# Editing a nanobody against thiol methyltransferase 1

The target is thiol methyltransferase 1 from the Agaricineae fungi, or possibly one domain of it. Its site consists mostly of loops, where prolines and aromatic residues lie alongside charged side chains.

Target sequence: MSSEPQAAPEPAQQMPRDIVKPDDLSTWELAWIKGVTPWDAGDVQPSLMEALESSALKIPSRGRALVPGCGAGYDLPYIASVTGLDALGLEVSDTAVKRASEEIDKFKEKTRNPSLKASIELHDFFQFTPQGQGFELIYDHTFFCAIPAFMRNDWGRKVAELVKPGGYLIAICYPMLPYTDTGPPYYLRPEHYDTPLGSKFVKILDKVPEKSSESHEGKERLLVWKRV

Starting nanobody sequence: EVKLVESGGGLVQPGGSLRLSCAASGFTFSDVEMAWYRQTPGKQRDLVADISVEGITEYGDSVKGRFTISRDNTKNTVYLQMNSLKPEDTAVYYCTAIDVGGYDGWGFPMSWGQGTQVTVSS

In silico complex, binder last:
């Protein structure tokens, strides 16, 4: 029996690239339904904690933060708690939105902070319109690597539209793996952010984090830009 | 079981040379990208050099021109030739195998060896 085509092997290890099609956002919901969510690290990344503690960032105590493709939303209540900003997550998966809502509720209960300003919206990041004021902070983790290279400039334009002058972009450049022409995740290196962000951003931090979670060690860099 | 065993570390004076080796087993060596990382106290491991299955190499900025990574697929071994060593190169050096292809994307930790100490002191 040969047969790769006749029997997909028992997919004990289906990968996002087996399910997600870049031109069909509903396939992200399918990945969530099937439990094929290896991007979900289960917790806030130490690199985000490091960035928010850095004296290089002067984040105001009021305003808004945005997390595109927030997944299960671990970062939303954390960012809100540490910075005082209203944290908004965007997701295209109903399953992810439900998980993120549960995560926010658990965080509020655990920390006895029912007034914490963290929320989720079911929305395509590329269609999101910045009503009113922009954001003090955007945090990108597992979103830039999830879009094909031809969408990267559109990502940069949208980020520039959404981040206020003087605001910040924190990106976890992850996963840095050997070259591949498929994804998600797509082939990623720190320099791939440069052209999309252009001259509207000045890089202020570019380092291997002092600590990484097990899934991220050796595969990530912490990058921070200031919107000019 | 992936097994990676580093050797060749030691004490050397500034300007000296060392050659590290990493013997690999438990996977098809010729199908996997290999790398060297290093770690100083209080910091996590940082990339020194990597080499693809096709032999394409990349280096960290601080070691370019001084270090050379190579591989021998007949011996399942990756090497790091370190020349013009500086005190800043003092670290534990780790070999790692970096997954390739569709099942390694997000979520998979790297496979590490035990490490070999390199000390560069005057």

Numbering is sequential along each chain and follows no antibody scheme. All structures and outcomes here come from prediction rather than measurement.

At the start, the binder's CDR3 loop sets W106 among target residues including P38, W39, Y174, P175 and P185, while its framework meets the target loop from P209 to G218. Every edit is made in the binder and judged against the best design so far.

## Trial 1

Q: What does I98L, in CDR3, do to the starting design?

A: I98L is predicted to strengthen binding and is carried forward. Both side chains rest against target P178, and binder W112 loses its contact with target E217. Leucine branches farther from the backbone and may fit the proline ring better, though the contacts alone do not explain the gain.

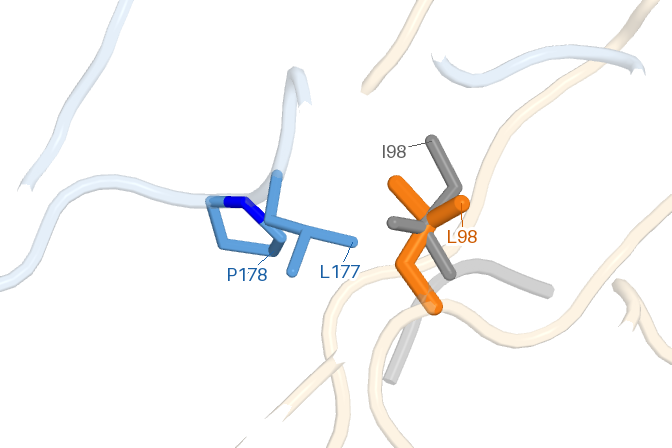
Binder edit I98L is shown with the old side chain in gray, the new one in orange, and target L177 and P178 in blue. Dashes in these pictures mark polar contacts in a single prediction; the description keeps to bonds found in a majority of the models.

## Trial 2

Q: How does the design fare with E58T in CDR2 and D99V in CDR3?

A: Predicted affinity decreases, and the pair is dropped. Binder E58 only grazes target Y187 and R189, whereas T58 hydrogen-bonds to R189. Binder D99 brushes target P178, but V99 has no lasting partner. New contacts elsewhere, including a salt bridge from binder D46 to target R221, do not rescue the pair. Removing negative charge near an arginine may be costly, but neither edit is isolated.

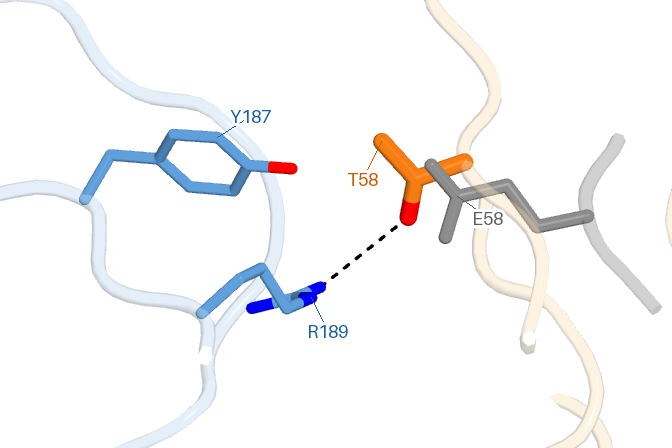
Binder edit E58T is shown with target Y187 and R189.

## Trial 3

Q: What is the effect of P109R in CDR3?

A: The predicted effect is negative, so proline stays. Binder P109 lies against target E214, and arginine keeps that contact while adding a salt bridge. The contacts look favorable and leave the decline unexplained: an extra charge pair does not guarantee better predicted binding.

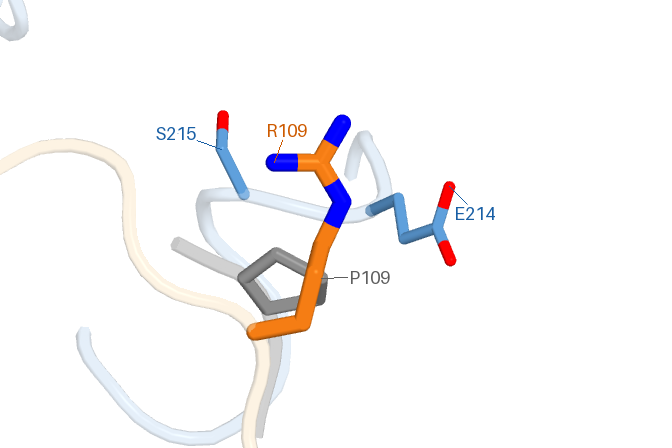
Binder edit P109R is shown with target E214 and S215.

## Trial 4

Q: What follows from E58N in CDR2?

A: E58N is predicted to weaken binding and is set aside. Like glutamate, asparagine only skims target Y187 and R189, while binder Y103 gains a hydrogen bond to the backbone of target E10. Both neutral replacements at position 58 appear in less favored designs, suggesting that the acid's attraction to target R189 helps even without close contact.

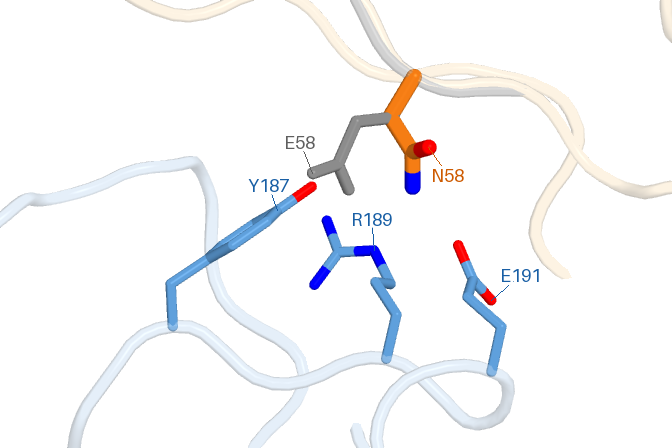
Binder edit E58N is shown with target Y187, R189 and E191, with the old binder laid onto the new pose.

## Trial 5

Q: What happens when V32Y in CDR1 accompanies P109R in CDR3?

A: Predicted binding is improved, and both edits are kept. Position 32 has no consistent target contact before or after, and R109 gives up proline's contact with target E214. The binder repositions: its E33 gains a salt bridge to target R189 and a hydrogen bond to the backbone of target Y179, and its K43 pairs with target E210. Losses include the salt bridge from binder R45 to target E217.

Since P109R alone is unfavorable, V32Y appears to matter, by itself or through the combination. Its influence is probably indirect, perhaps through loop shape.

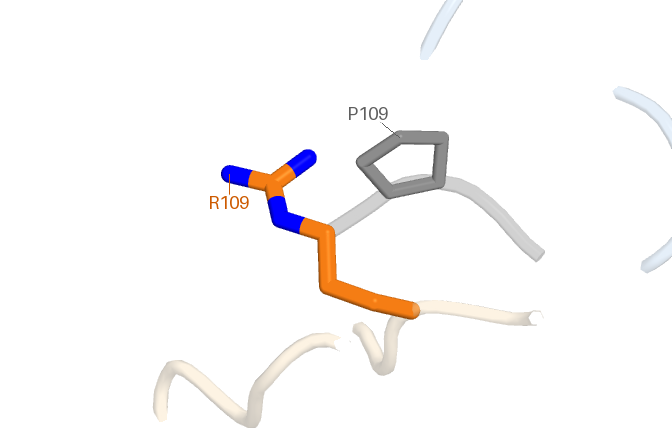
Binder edit P109R is shown with the old binder laid onto the new pose and no target residue near enough to draw.

## Trial 6

Q: How do E33A in CDR1 and V100L in CDR3 affect the design?

A: Together they are predicted to boost binding, and both are carried forward. Alanine surrenders E33's bonds to target Y179 and R189 and keeps only a faint touch on target P178. Binder L100 reaches target T180, where the shorter valine had no stable contact. The added packing may help, as may removing an acid from beside a nonpolar proline, but the credit cannot be divided.

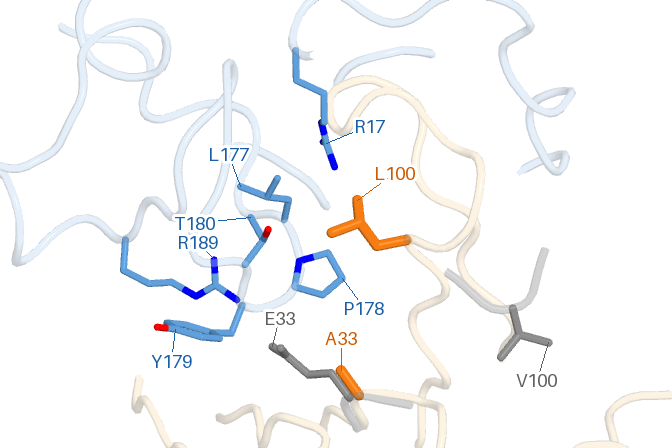
Binder edits E33A and V100L are shown with target R17, L177, P178, Y179, T180 and R189.

## Trial 7

Q: What comes of G105K and F108T, both in CDR3?

A: Predicted affinity decreases sharply, and neither is kept. Binder F108 nestles against target M176, L177, P178 and K219, whereas threonine retains only the backbone hydrogen bond to K219. Binder G105 lightly touches target R17, P175, L177 and P185; K105 instead bonds through its backbone to K219, and the pose changes. Losing the ring's broad nonpolar contact is a plausible cause, though replacing a flexible glycine may also distort the loop.

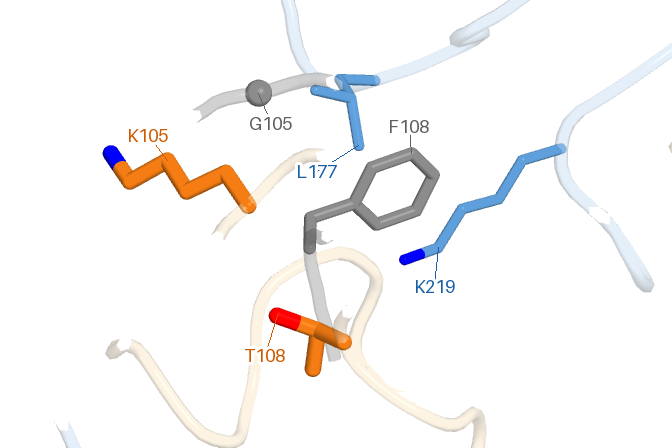
Binder edits F108T and G105K are shown with target L177 and K219, with the old binder laid onto the new pose.

## Trial 8

Q: What do the CDR3 edits G102D and R109K do?

A: They are predicted to diminish binding and are discarded. Aspartate loses G102's marginal contact with target M15, and neither R109 nor K109 holds on to the target. Binder L100 leaves target T180, although binder Y103 gains contact with target M15. With neither new side chain engaged, a change in loop shape is one possible explanation.

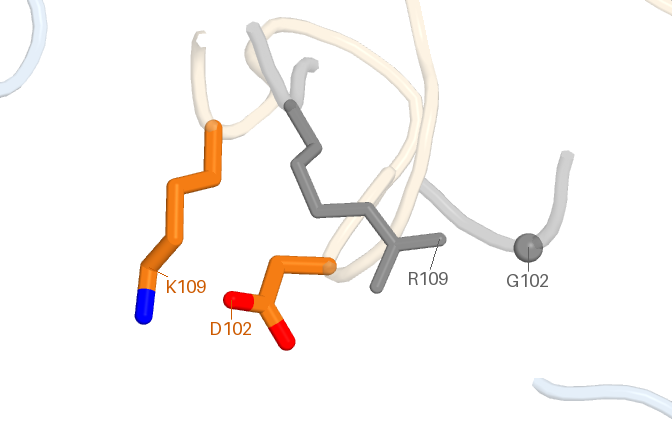
Binder edits G102D and R109K are shown with the old binder laid onto the new pose and no target residue within drawing range.

## Trial 9

Q: How does the design respond to W106Y in CDR3?

A: Predicted binding is greatly reduced, so tryptophan stays. Binder W106 contacts target P16, P38, W39, C145, Y174, P175, P184 and P185. Tyrosine loses P16, C145 and P184, and the backbone hydrogen bond switches from target K219 to Y174 as the binder moves. This proline-rich, aromatic pocket seems to suit tryptophan's broad double ring better than a single ring.

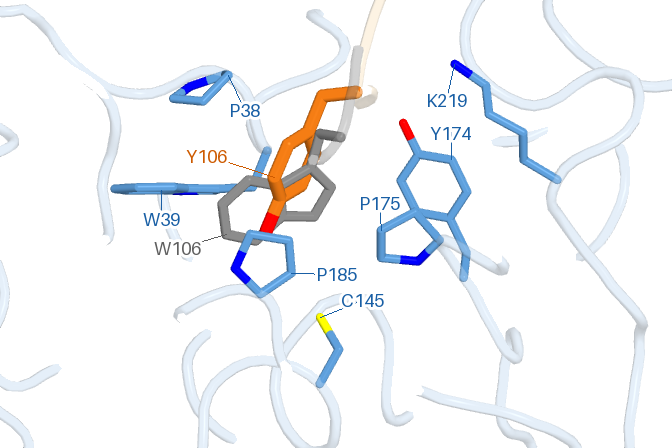
Binder edit W106Y is shown with target P38, W39, C145, Y174, P175, P185 and K219.

## Trial 10

Q: What is the result of G102K in CDR3?

A: The predicted effect is strongly negative, and the edit is dropped. Glycine brushes target M15, while lysine finds no regular partner. The binder settles differently, and its L47, L100 and D104 lose contact with target R189, T180 and P38, respectively. Designs with either charge at position 102 fare worse, which suggests that the loop depends on glycine's small size or backbone freedom.

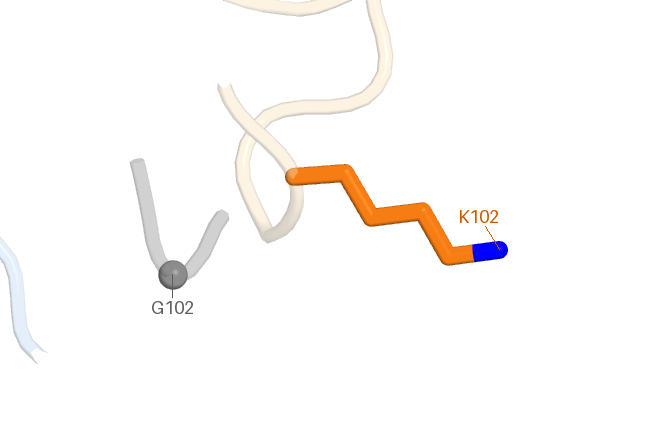
Binder edit G102K is shown with the old binder laid onto the new pose and no target residue close enough to appear.

## Trial 11

Q: What happens with D104K and G105L, neighbors in CDR3?

A: The pair is predicted to weaken binding substantially and is not retained. Binder D104 lies against target M15 and P38, and lysine keeps neither contact. Binder L105 exchanges glycine's light contacts for packing against M15. The pose moves, separating binder L47 from target R189 and binder S52 from target Y179. Charge reversal, added bulk beside binder W106, or both could be responsible.

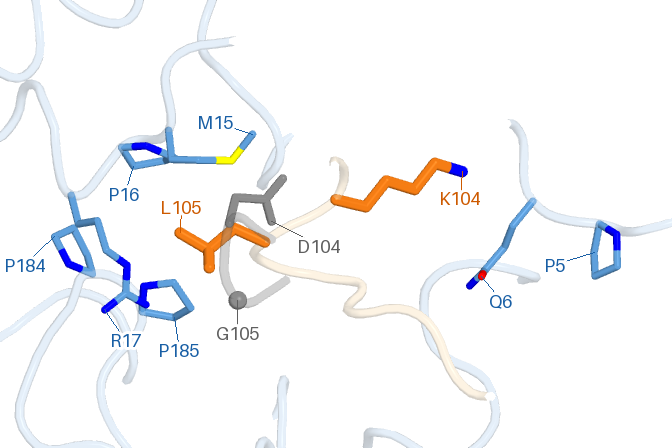
Binder edits G105L and D104K are shown with target P5, Q6, M15, P16, R17, P184 and P185.

## Trial 12

Q: What does D104L, in CDR3, do by itself?

A: Predicted affinity decreases, so aspartate remains. Leucine meets target R17 in place of M15 and P38, and binder L100 loses target T180. A short acid may suit the neighborhood of that arginine, or support the loop's shape, better than either leucine or lysine.

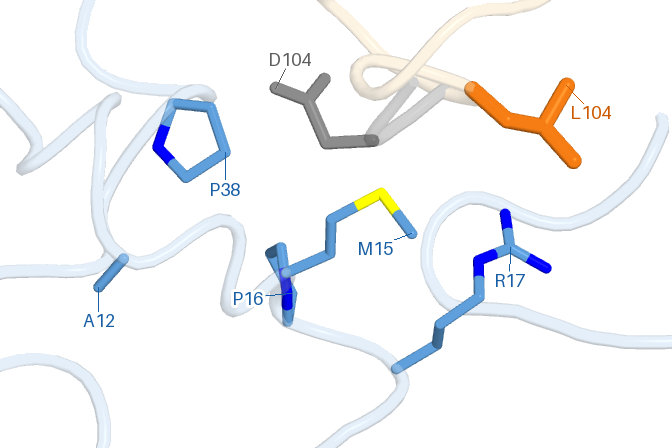
Binder edit D104L is shown with target A12, M15, P16, R17 and P38.

## Trial 13

Q: How do D50I in CDR2 and Y103V in CDR3 change the prediction?

A: Predicted binding is much reduced, and both edits are dropped. Binder D50 forms a salt bridge with target R189, whereas isoleucine merely grazes R189 and P178. Position 103 trades a faint contact with target M15 for one with target Q13. Binder E58 now pairs with target R189, but binder L47 loses hold of it. The missing D50 bridge is the likelier cause, although this pair cannot establish that.

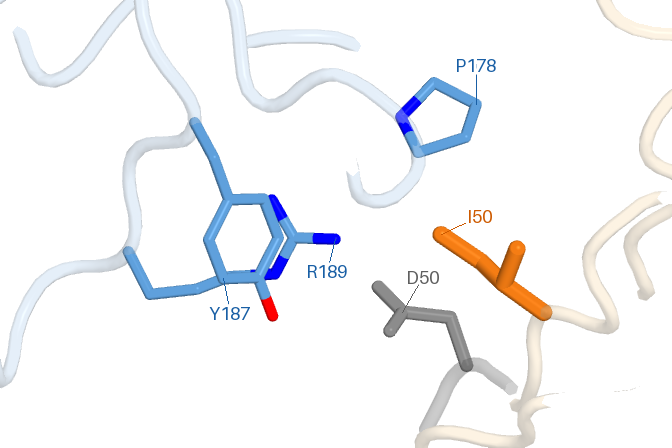
Binder edit D50I is shown with target P178, Y187 and R189.

## Trial 14

Q: What is the outcome of D50W in CDR2?

A: D50W is predicted to diminish binding greatly and is discarded. Tryptophan leans on target P178 but cannot replace the salt bridge to target R189. The binder shifts, and its K43 and D46 lose their salt bridges to target E210 and R221. Both nonpolar replacements at position 50 accompany large declines, pointing to a preference for a small acid.

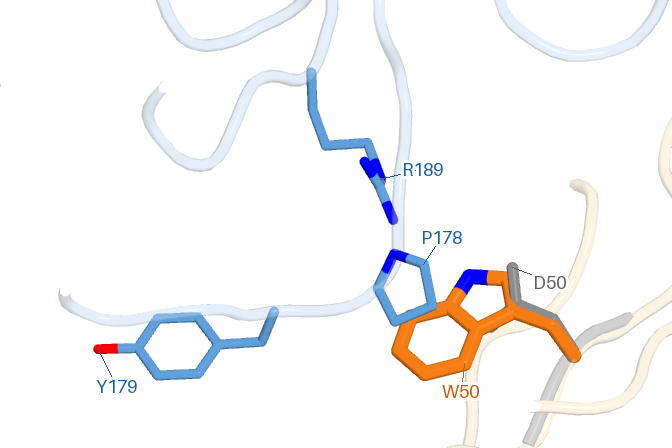
Binder edit D50W is shown with target P178, Y179 and R189, with the old binder laid onto the new pose.

## Trial 15

Q: What follows from G105S and W106F in CDR3?

A: Predicted affinity decreases steeply, and neither edit is kept. Phenylalanine stays in the pocket and adds target T142, but loses target P16 and P184 and the backbone hydrogen bond to target K219. Serine, like glycine, makes only glancing contacts, now with target P38, Y174 and K219 in an altered pose. The result echoes W106Y and fits a need for the larger ring, though G105S may contribute.

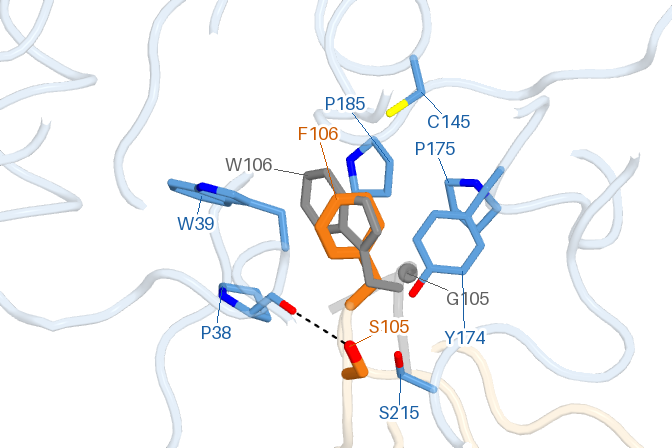
Binder edits W106F and G105S are shown with target P38, W39, C145, Y174, P175, P185 and S215.

## Trial 16

Q: How does the design fare with G107Y and M110N in CDR3?

A: The predicted effect is strongly negative, and the pair is set aside. Beforehand, binder G107 lightly touches target K219 and binder M110 rests against it. The variant cannot be placed reliably on the target, so its contacts are unknown. A bulky ring between binder W106 and F108 might disrupt the loop, and asparagine might lose methionine's packing, but both ideas are conjecture.

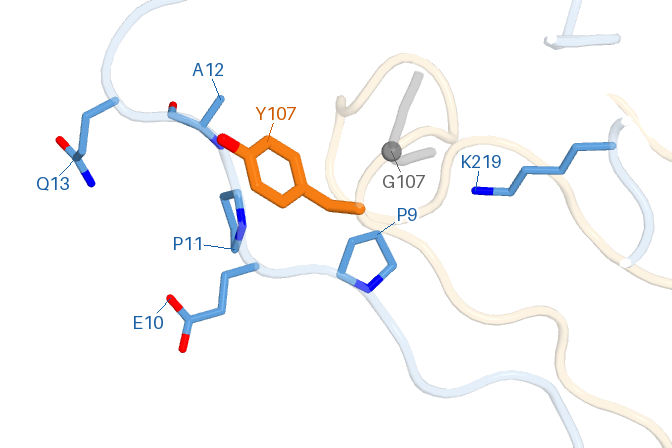
Binder edit G107Y is shown with target P9, E10, P11, A12, Q13 and K219, with the variant laid onto the earlier design's pose.

## What the predictions favor

The overall best design comes from trial 6 and carries V32Y, E33A, I98L, V100L and P109R. Its predicted binding is greatly improved over the start, and its interface is modelled with confidence.

Final nanobody sequence: EVKLVESGGGLVQPGGSLRLSCAASGFTFSDYAMAWYRQTPGKQRDLVADISVEGITEYGDSVKGRFTISRDNTKNTVYLQMNSLKPEDTAVYYCTALDLGGYDGWGFRMSWGQGTQVTVSS

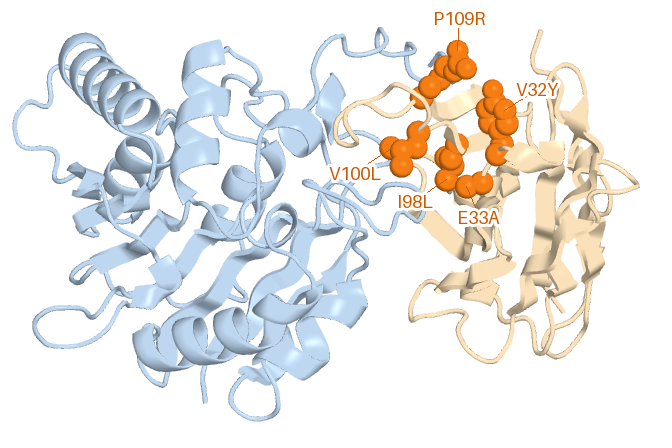
The whole final complex is shown with the target in pale blue, the binder in pale orange, and side chains that differ from the start as orange spheres.

The predictions favor a CDR3 with tryptophan at 106, filling the target's proline-rich, aromatic pocket. They also appear to favor phenylalanine at 108, across target M176 to P178, although it is changed only in a pair. Binder leucines at 98 and 100 extend the packing to target P178 and T180. Binder Y32 with R109, and A33 with L100, are supported as combinations.

Around this core, the favored binder keeps aspartate at 50 to pair with target R189, glutamate at 58 near the same arginine, and aspartate at 104 beside target M15 and P38. Framework residues K43, D46 and K64 form modelled salt bridges with target E210, R221 and E191, though no trial edits them.

The changes to avoid, by these predictions, are smaller rings at binder position 106, removal of those CDR acids, and replacement of G102. Binder G105 and G107 are probably best left alone too, on the evidence of paired edits. Several less favored designs gain a hydrogen bond or salt bridge, so any new contact has to be weighed against what happens across the whole interface.